Mutations in a nanobody directed at a flavin reductase like protein

A tyrosine on a helix lay at the heart of the modelled binding site on the target, a flavin reductase like domain-containing protein from Eubacteriales. All structures and binding outcomes described here were computed, and none was checked by experiment.

Target sequence: MHQFQSYPIDLLELNPFTKLSDEWMIITSGNQDKVNGMTASWGGLGVLWGQNTAFIFVRENRYTREFIDNGDSFSCTFFDKKYKNDLKYFGVVSGRQEDKFKTSGLNVNYSNDVPFVDEGNFVLICRKMAAVPITEAHFLNPEIKEKWYSGKEENNFHTMYVGEITEILAR

Starting nanobody sequence: QLQLVESGGGLVQAGGSLRLSCTASGSNYDMGWFRQGPGKEREFVAYIIDDGSTTYYADSVKGRFTISRDNAKNTLYLQMNSLKSEDTAVYYCAAFLSIFGRVDVWGKGTRVTVSS

Co-folded model of the target and the binder:
């Protein structure tokens, strides 16, 4: 397995729509004492406040939200297709009662004390700049709220976390 | 409309075995078993990919429980061996319609009681 190397953002050649919706990512947060991660397929890449920026979305009830809220950083790790079943597992199982890294056999690595998943091939290392809770009042199209925040997901809104991309790792 | 029907629960002595079944009205879903013990939150037991190729187990049941599926019969199984009193719970079959926890379909549950 090749070592991760820093990747210059000016040379980035990817389609964020298919990278997010088809490849998915594991959002990881924590420190050397405790780390948690979850699979996500929603997000964004852009520029805000003069910074290269990642936008991630985490539901109120996800364990990973507590790690992101209590820290200064998070990472987004993308993977080869052979890890897809592990990503499914990370998406449906909570880390509250389960060590998902132990169960899956995926390993945690660190860049400047920010945890990420070692088996990935492309990693965004992010410093948290803002947390913006989505509430019921923000839905100008009520069909969106009904589709994604009703039934079992009633009142389980996402918070949008805005992170400065401080490093990109690739291998 | 996907429906899940569990069966096979009952009373069993510690050290014994029990096999749970879950019949689905459809197919092609990742599936799993969860359980809720007295006074506890519902917890993960086992997960199986839609084609059966990959399985994941909670640490507390690894080596004792085996999840499997028969897609021709739209049936999910949980073989429970070496049962302990702490395995006493209502066991729920689950199907994952959304890989990001958006919508889960749950069965009504089947009770397993492990006596000493």
């Amino acid at each position: 397995m090749h070592q991760f190397q820093s990747y210059p953002i000016d040379l980035l050649e990817l389609n964020p729509f298919t990278k997010l919706s088809d490849e998915w990512m594991i959002i990881t947060s924590g420190n050397q004492d405790k780390v948690n991660g979850m699979t996500a397929s929603w997000g964004g890449l852009g520029v805000l406040w003069g910074q290269n920026t990642a936008f991630i979305f985490v539901r109120e009830n996800r364990y990973t939200r507590e790690f992101i809220d209590n820290g200064d950083s998070f990472s987004c790790t993308f993977f080869d297709k052979k890890y897809k079943n592990d990503l499914k597992y990370f998406g449906v199982v909570s880390g509250r009662q389960e060590d998902k890294f132990k169960t899956s056999g995926l390993n945690v690595n660190y860049s400047n004390d920010v945890p990420f998943v070692d088996e990935g091939n492309f990693v965004l290392i992010c410093r948290k700049m803002a947390a913006v809770p989505i509430t019921e009042a923000h839905f100008l199209n009520p069909e969106i709220k009904e589709k994604w925040y009703s039934g079992k997901e009633e009142n389980n809104f996402h918070t949008m976390y805005v992170g400065e991309i401080t490093e990109i790792l690739a291998r | 409309q996907l429906q899940l029907v569990e069966s096979g629960g009952g009373l069993v002595q510690a050290g014994g075995s029990l096999r749970l079944s879950c019949t689905a009205s459809g197919s092609n879903y990742d599936m799993g078993w969860f359980r809720q013990g007295p006074g506890k939150e519902r917890e993960f037991v086992a997960y199986i990919i839609d084609d059966g190729s990959t399985t994941y187990y909670a640490d507390s049941v690894k080596g004792r429980f085996t999840i499997s599926r028969d897609n021709a019969k739209n049936t999910l199984y949980l073989q429970m061996n070496s049962l302990k009193s702490e395995d006493t719970a209502v066991y729920y079959c689950a199907a994952f319609l959304s890989i990001f926890g958006r919508v889960d379909v749950w069965g009504k549950g089947t009770r397993v009681t492990v006596s000493s």

Residues were numbered sequentially along each chain, not by an antibody scheme. The target tyrosine, Tyr89, was surrounded by binder Phe44, Tyr47 and Tyr56. Binder Ile49 and Thr54 met target Asn85, while binder Ile99 and Phe100 reached target Trp24. Each round mutated the running best, which was initially the starting nanobody.

Round 1. Tyr56Phe was expected to leave affinity about the same and was not kept. The tyrosine had hydrogen-bonded to target Asp86 and to the backbone of Asn85 and Asp86. Phenylalanine lost these bonds but lay against both residues and still contacted target Tyr89, Thr103 and Ser104, suggesting that the ring mattered more than its hydroxyl.

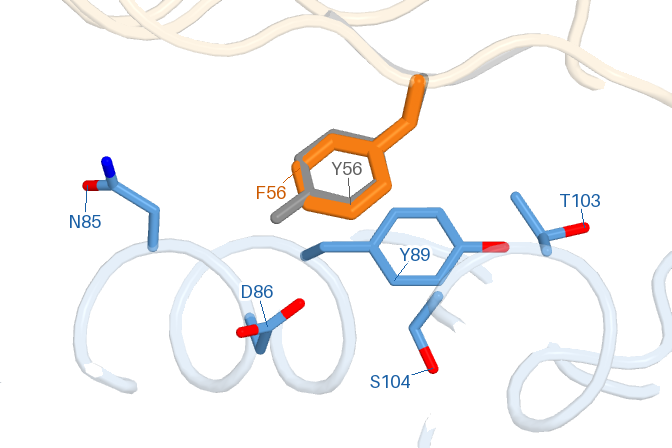
Tyr56Phe, with the old side chain in gray, the new one in orange, and target Asn85, Asp86, Tyr89, Thr103 and Ser104 in blue. Each close-up shows one of several predicted models, with close polar atoms joined by dashes; only those that persist from model to model count as bonds in the text.

Round 2. Ile49Leu was expected to reduce affinity sharply and was discarded. Isoleucine had rested against target Asn85 and Lys88, whereas leucine reached only Asn85. As the two side chains are equal in size, the position of the branch probably determined the fit against the lysine.

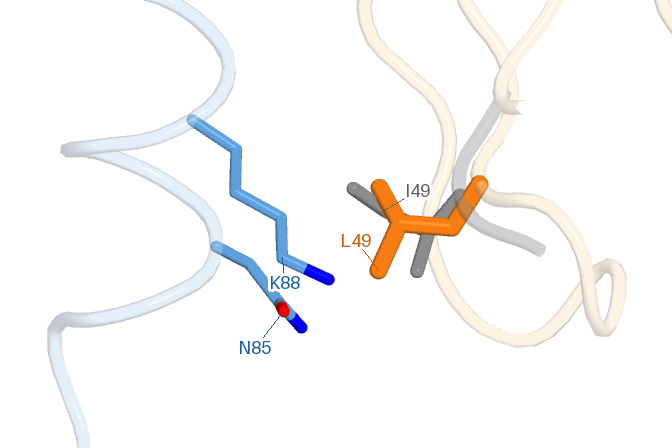
Ile49Leu beside target Asn85 and Lys88.

Round 3. With Asp30Thr, a large reduction in affinity was expected, so aspartate stayed. It had only grazed target Lys88, and threonine made no lasting contact with the target. So small a change in contacts did not explain the size of the loss.

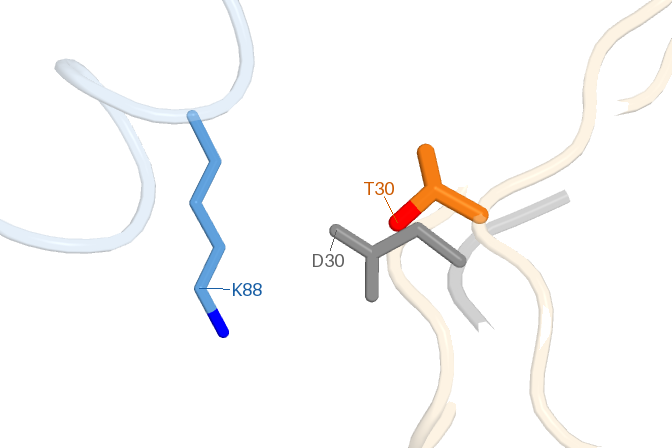
Asp30Thr near target Lys88.

Round 4. Arg102His made little difference to expected affinity and was not adopted. Arginine had brushed target Arg59 and Glu153. Histidine settled against Glu153 and hydrogen-bonded to it, and the backbones of binder Gly101 and target Gly91 also formed a hydrogen bond. The added contacts brought no evident benefit.

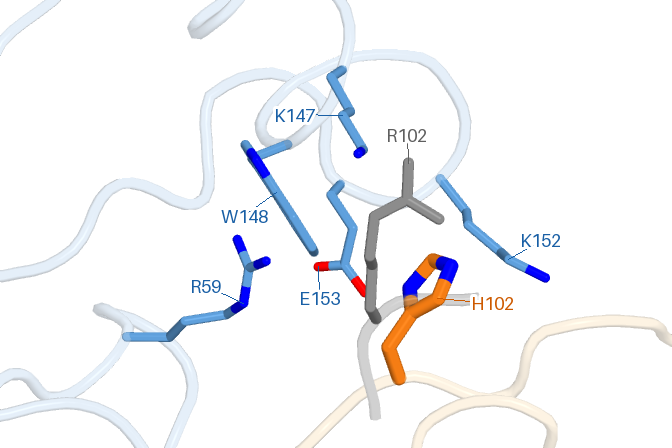
Arg102His among target Arg59, Lys147, Trp148, Lys152 and Glu153.

Round 5. For Asp30Gly/Tyr56Phe, expected affinity was essentially unchanged, and the starting nanobody remained the running best. Glycine had no steady partner, phenylalanine stayed against target Tyr89, Thr103 and Ser104, and binder Ile49 lost touch with target Lys88. The tolerance of glycine suggested that threonine's branched shape, more than the missing charge, had been the problem in round 3. Likewise, losing the Lys88 contact could not by itself account for round 2.

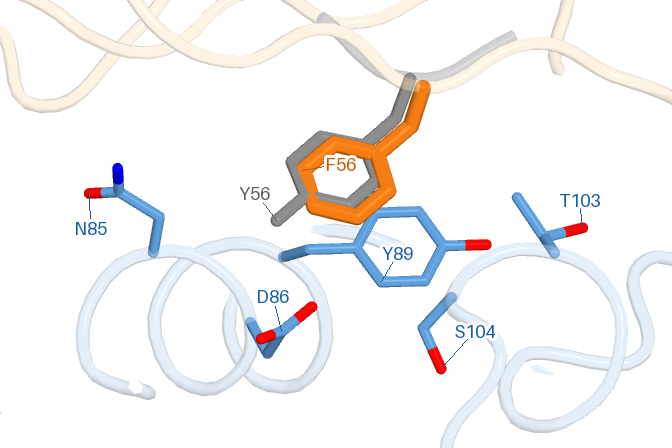
Tyr56Phe with target Asn85, Asp86, Tyr89, Thr103 and Ser104.

Round 6. Tyr47Arg/Tyr56Ile was expected to reduce affinity greatly and was rejected. Both tyrosines had leaned on target Tyr89, with binder Tyr47 also covering target Val92. The variant could not be placed reliably on the target, so its contacts were unknown. Removing both rings and bringing a charge to a largely nonpolar patch was a plausible cause, although neither mutation could be blamed individually.

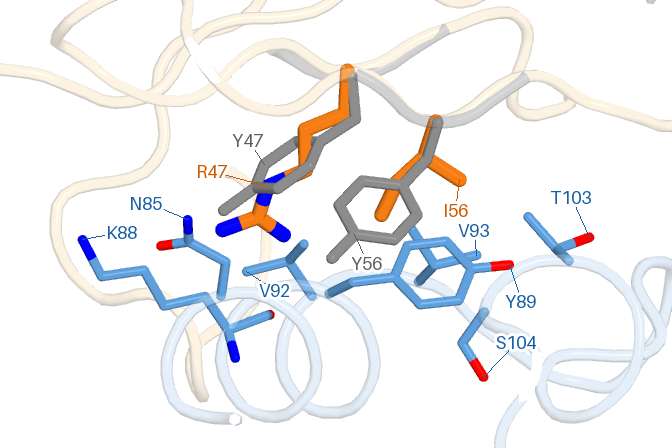
Tyr47Arg/Tyr56Ile laid onto the earlier design's pose, with target residues including Asn85, Lys88, Tyr89 and Val92.

Round 7. Arg102Gly was expected to enhance affinity, and the variant became the running best. Glycine, like arginine, made only glancing contacts, now with target Gly91, Val92 and Lys152, but the backbone of neighbouring binder Gly101 gained a hydrogen bond to Lys152. Since histidine had not helped, the gain may have come from the room and flexibility that glycine gave the loop more than from the removal of charge.

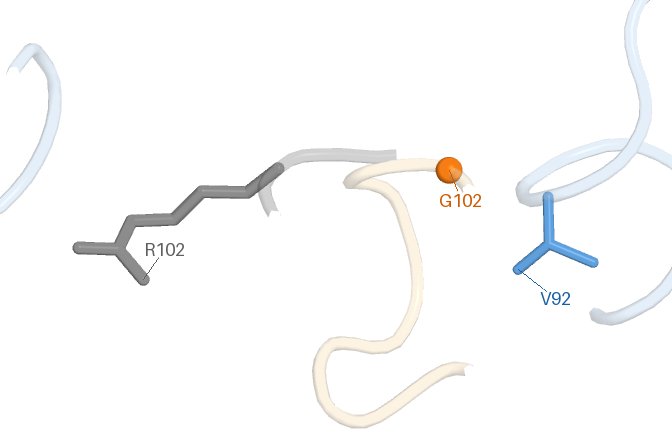
Arg102Gly near target Val92, with the old binder laid onto the new pose.

Round 8. Gly101Arg left expected affinity roughly where it was and was not retained. Arginine kept the backbone hydrogen bond to target Lys152, added another to the backbone of Lys147 and lay against Trp148. Target Lys88 also gained a salt bridge with binder Asp30 and contact with binder Ile99. The cost of ordering a long side chain may have offset these additions.

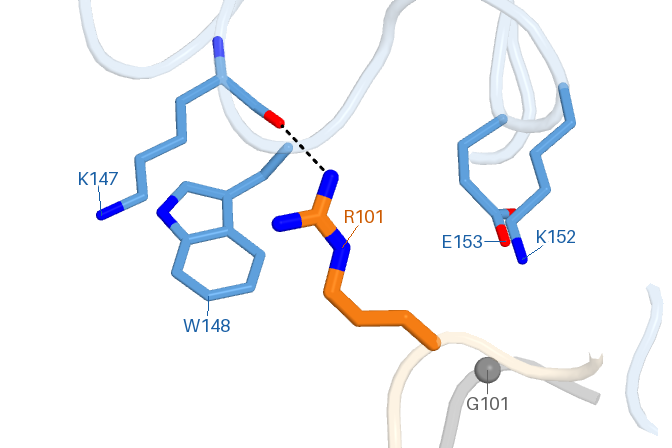
Gly101Arg with target Lys147, Trp148, Lys152 and Glu153.

Round 9. Ile49Leu, now in the design carrying Gly102, was again expected to reduce affinity severely and was dropped. Leucine once more held on to target Asn85 but not Lys88. The repeat strengthened the inference that this spot suited the particular shape of isoleucine.

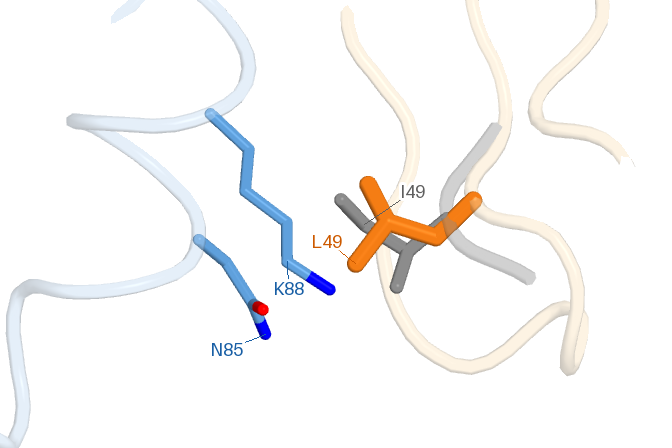
Ile49Leu next to target Asn85 and Lys88.

Round 10. Tyr47Ile/Tyr56Phe was expected to reduce affinity, and the running best stood. Isoleucine lost the tyrosine's contact with target Tyr89 and only skimmed Val92 and Val93. Phenylalanine kept the packing at position 56 without the hydrogen bonds, and binder Asp30 gained a salt bridge to target Lys88. Because Tyr56Phe alone had been neutral, the likelier cause was Tyr47Ile, whose shorter side chain seemed unable to span the patch.

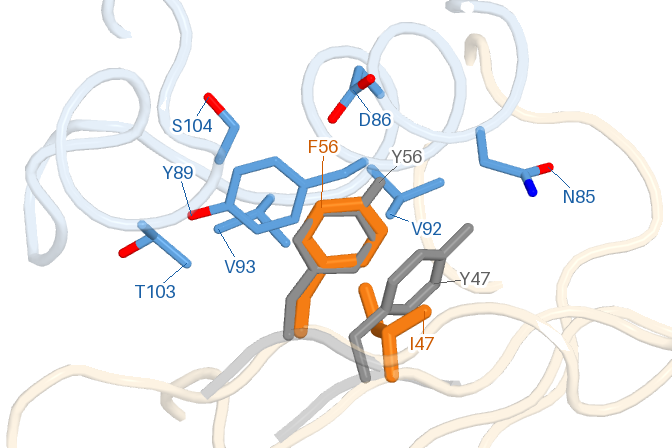
Tyr47Ile/Tyr56Phe facing target residues including Asn85, Tyr89, Val92 and Val93.

Round 11. After Phe100Tyr/Val103Lys, no clear change in affinity was expected, and neither mutation was kept. Phenylalanine had contacted target Trp24, Thr39, Ser41 and Gly91; tyrosine retained only Trp24 and hydrogen-bonded to target Lys88. The new lysine found no stable partner, where valine had lightly touched target Lys152. Binder Ile99 shifted from Trp24 to Lys88, and Lys152 lost its bonds to binder Gly101 and Asp104. Gains and losses apparently cancelled.

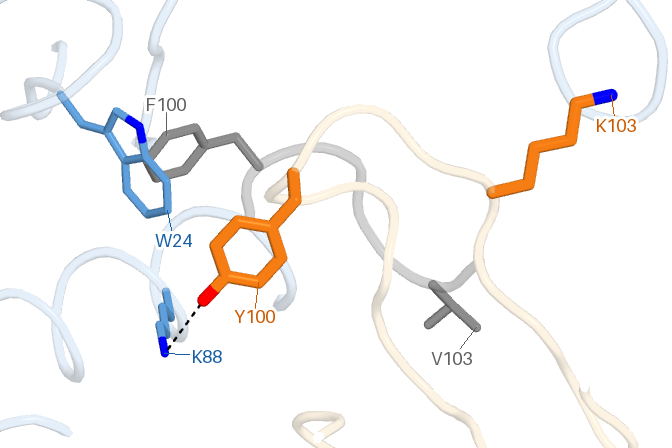
Phe100Tyr/Val103Lys with target Trp24 and Lys88, the old binder laid onto the new pose.

Round 12. Tyr29Phe was expected to be neutral for affinity and was set aside. Neither ring made persistent contact with the target, so the hydroxyl presumably had little to contribute to the interface.

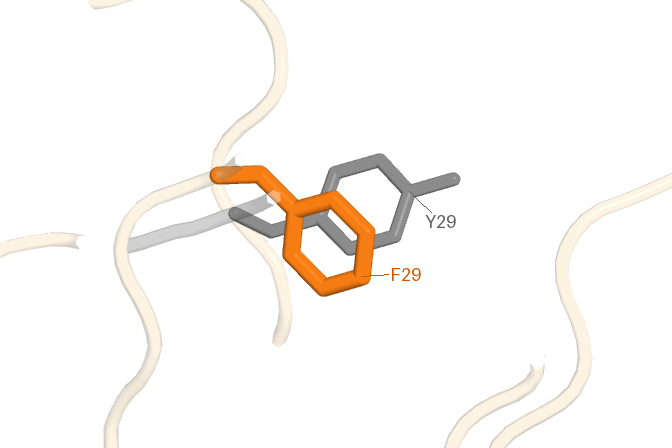
Tyr29Phe, with no target residue close enough to be drawn.

Round 13. Asp50Gln/Ser53Tyr was expected to neither enhance nor reduce affinity appreciably and was not carried forward. Aspartate had been in marginal contact with target Lys88, and serine with target Asn85. Neither replacement engaged the target, although binder Asp30 formed its salt bridge to Lys88. Both positions appeared to lie at the rim, with room for larger side chains.

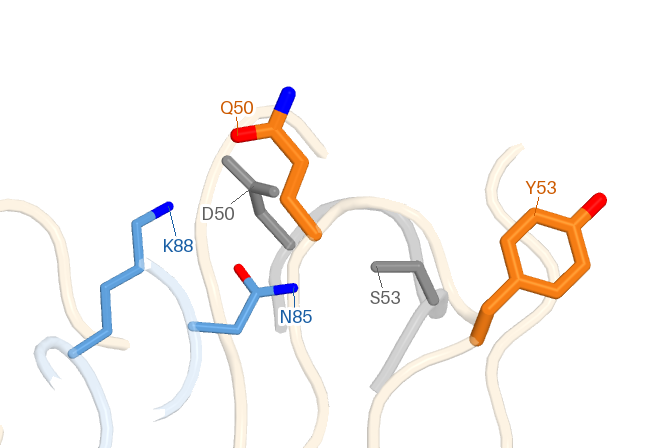
Asp50Gln/Ser53Tyr near target Asn85 and Lys88.

Round 14. With Val103Tyr, expected affinity held about level, and valine was retained. In place of valine's faint contact with target Lys152, tyrosine hydrogen-bonded to the backbone of target Lys147. Binder Gly101 meanwhile lost its bond to Lys152, in what looked like an even trade.

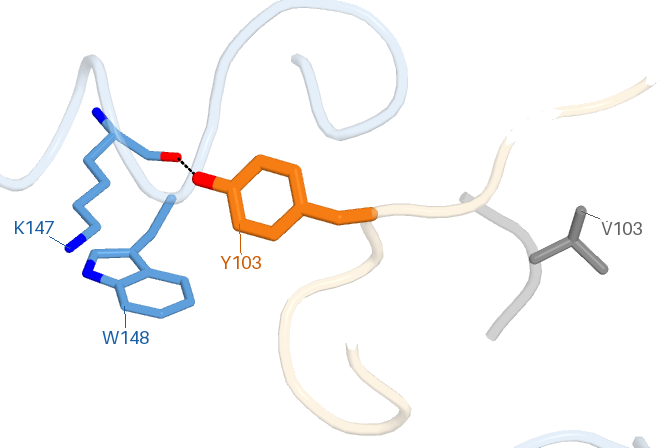
Val103Tyr beside target Lys147 and Trp148, with the old binder laid onto the new pose.

Round 15. Asp30Thr/Tyr56Leu brought a steep reduction in expected affinity and was discarded. It replaced the aspartate near target Lys88 and the ring that had lain against target Tyr89, Thr103 and Ser104, and no trustworthy model of the complex emerged. Asp30Thr had been very damaging alone, so the effect of leucine remained uncertain.

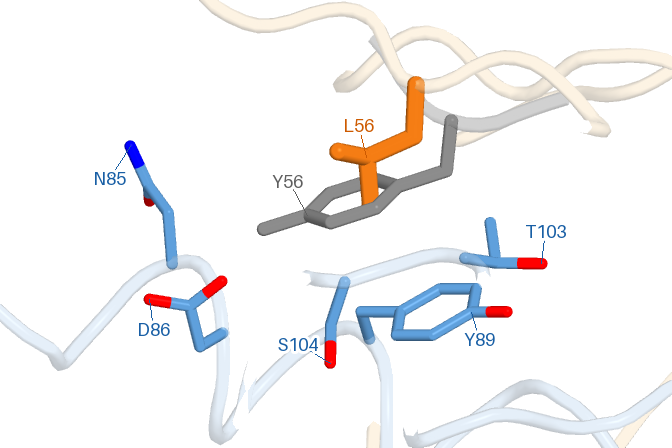
Tyr56Leu with target Asn85, Asp86, Tyr89, Thr103 and Ser104.

Round 16. Phe100Leu was expected to enhance affinity and joined Arg102Gly in the running best. Leucine preserved the contacts with target Trp24, Thr39 and Ser41 and exchanged Gly91 for Ala40, while binder Asp30 gained the salt bridge to target Lys88. That bridge had appeared earlier without benefit, so a better fit of the smaller nonpolar side chain beside Trp24 was the more likely explanation.

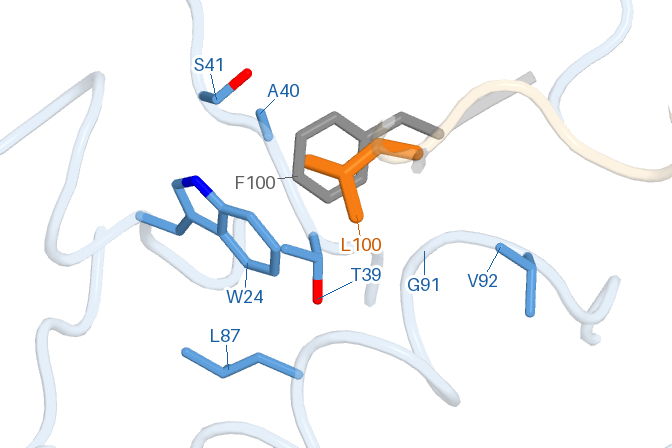
Phe100Leu among target Trp24, Thr39, Ala40, Ser41, Leu87, Gly91 and Val92.

Round 17. For Asp50Trp/Thr54Ser, enhanced affinity was expected, and both mutations entered the running best. Tryptophan lightly touched target Lys88, whereas the aspartate by then had no steady contact. Serine kept threonine's hydrogen bond and packing with target Asn85, which gained a hydrogen bond from binder Ser53 and lost its packing against binder Tyr56. The loop may have settled more favorably around Asn85, but the contributions of the two mutations could not be separated.

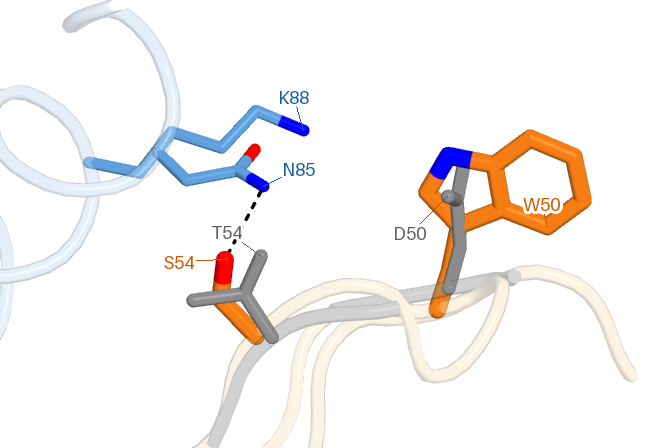
Asp50Trp/Thr54Ser beside target Asn85 and Lys88.

The best design overall carried Asp50Trp/Thr54Ser/Phe100Leu/Arg102Gly. Together these mutations were expected to enhance affinity greatly over the starting nanobody, and the interface was modelled with confidence.

Final nanobody sequence: QLQLVESGGGLVQAGGSLRLSCTASGSNYDMGWFRQGPGKEREFVAYIIWDGSSTYYADSVKGRFTISRDNAKNTLYLQMNSLKSEDTAVYYCAAFLSILGGVDVWGKGTRVTVSS

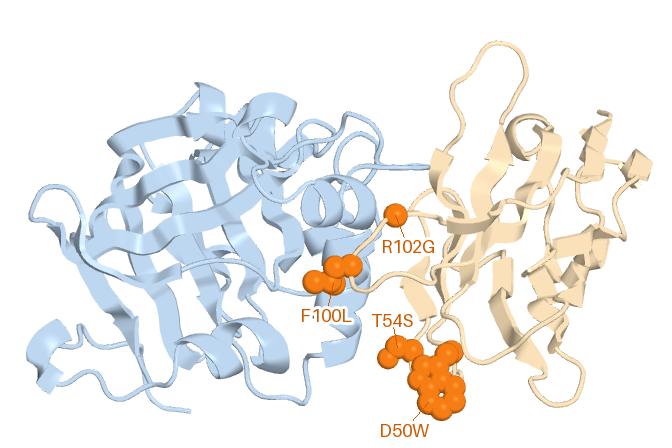
The whole final complex, with the target in pale blue, the binder in pale orange and the side chains that differ from the start as orange spheres.

The predictions favored a binder that covered target Tyr89 and Val92 with aromatic rings, supplied by Phe44, Tyr47, Tyr56 and Phe96, although Phe44 and Phe96 were never varied. Position 56 accepted either tyrosine or phenylalanine. They also favored isoleucine at 49 against target Asn85 and Lys88, leucine at 100 beside target Trp24, and glycine at 102. Small hydroxyl side chains at 53 and 54 hydrogen-bonded to target Asn85, with Ser54 favored in combination with Trp50. Salt bridges from binder Asp30, Asp59 and Asp104 to target Lys88, Lys102 and Lys152, respectively, completed the interface. The predictions disfavored leucine at 49, threonine at 30 and every combination that removed the ring at 47 or 56, and they gave no reward for extra side-chain hydrogen bonds from binder positions 101 to 103.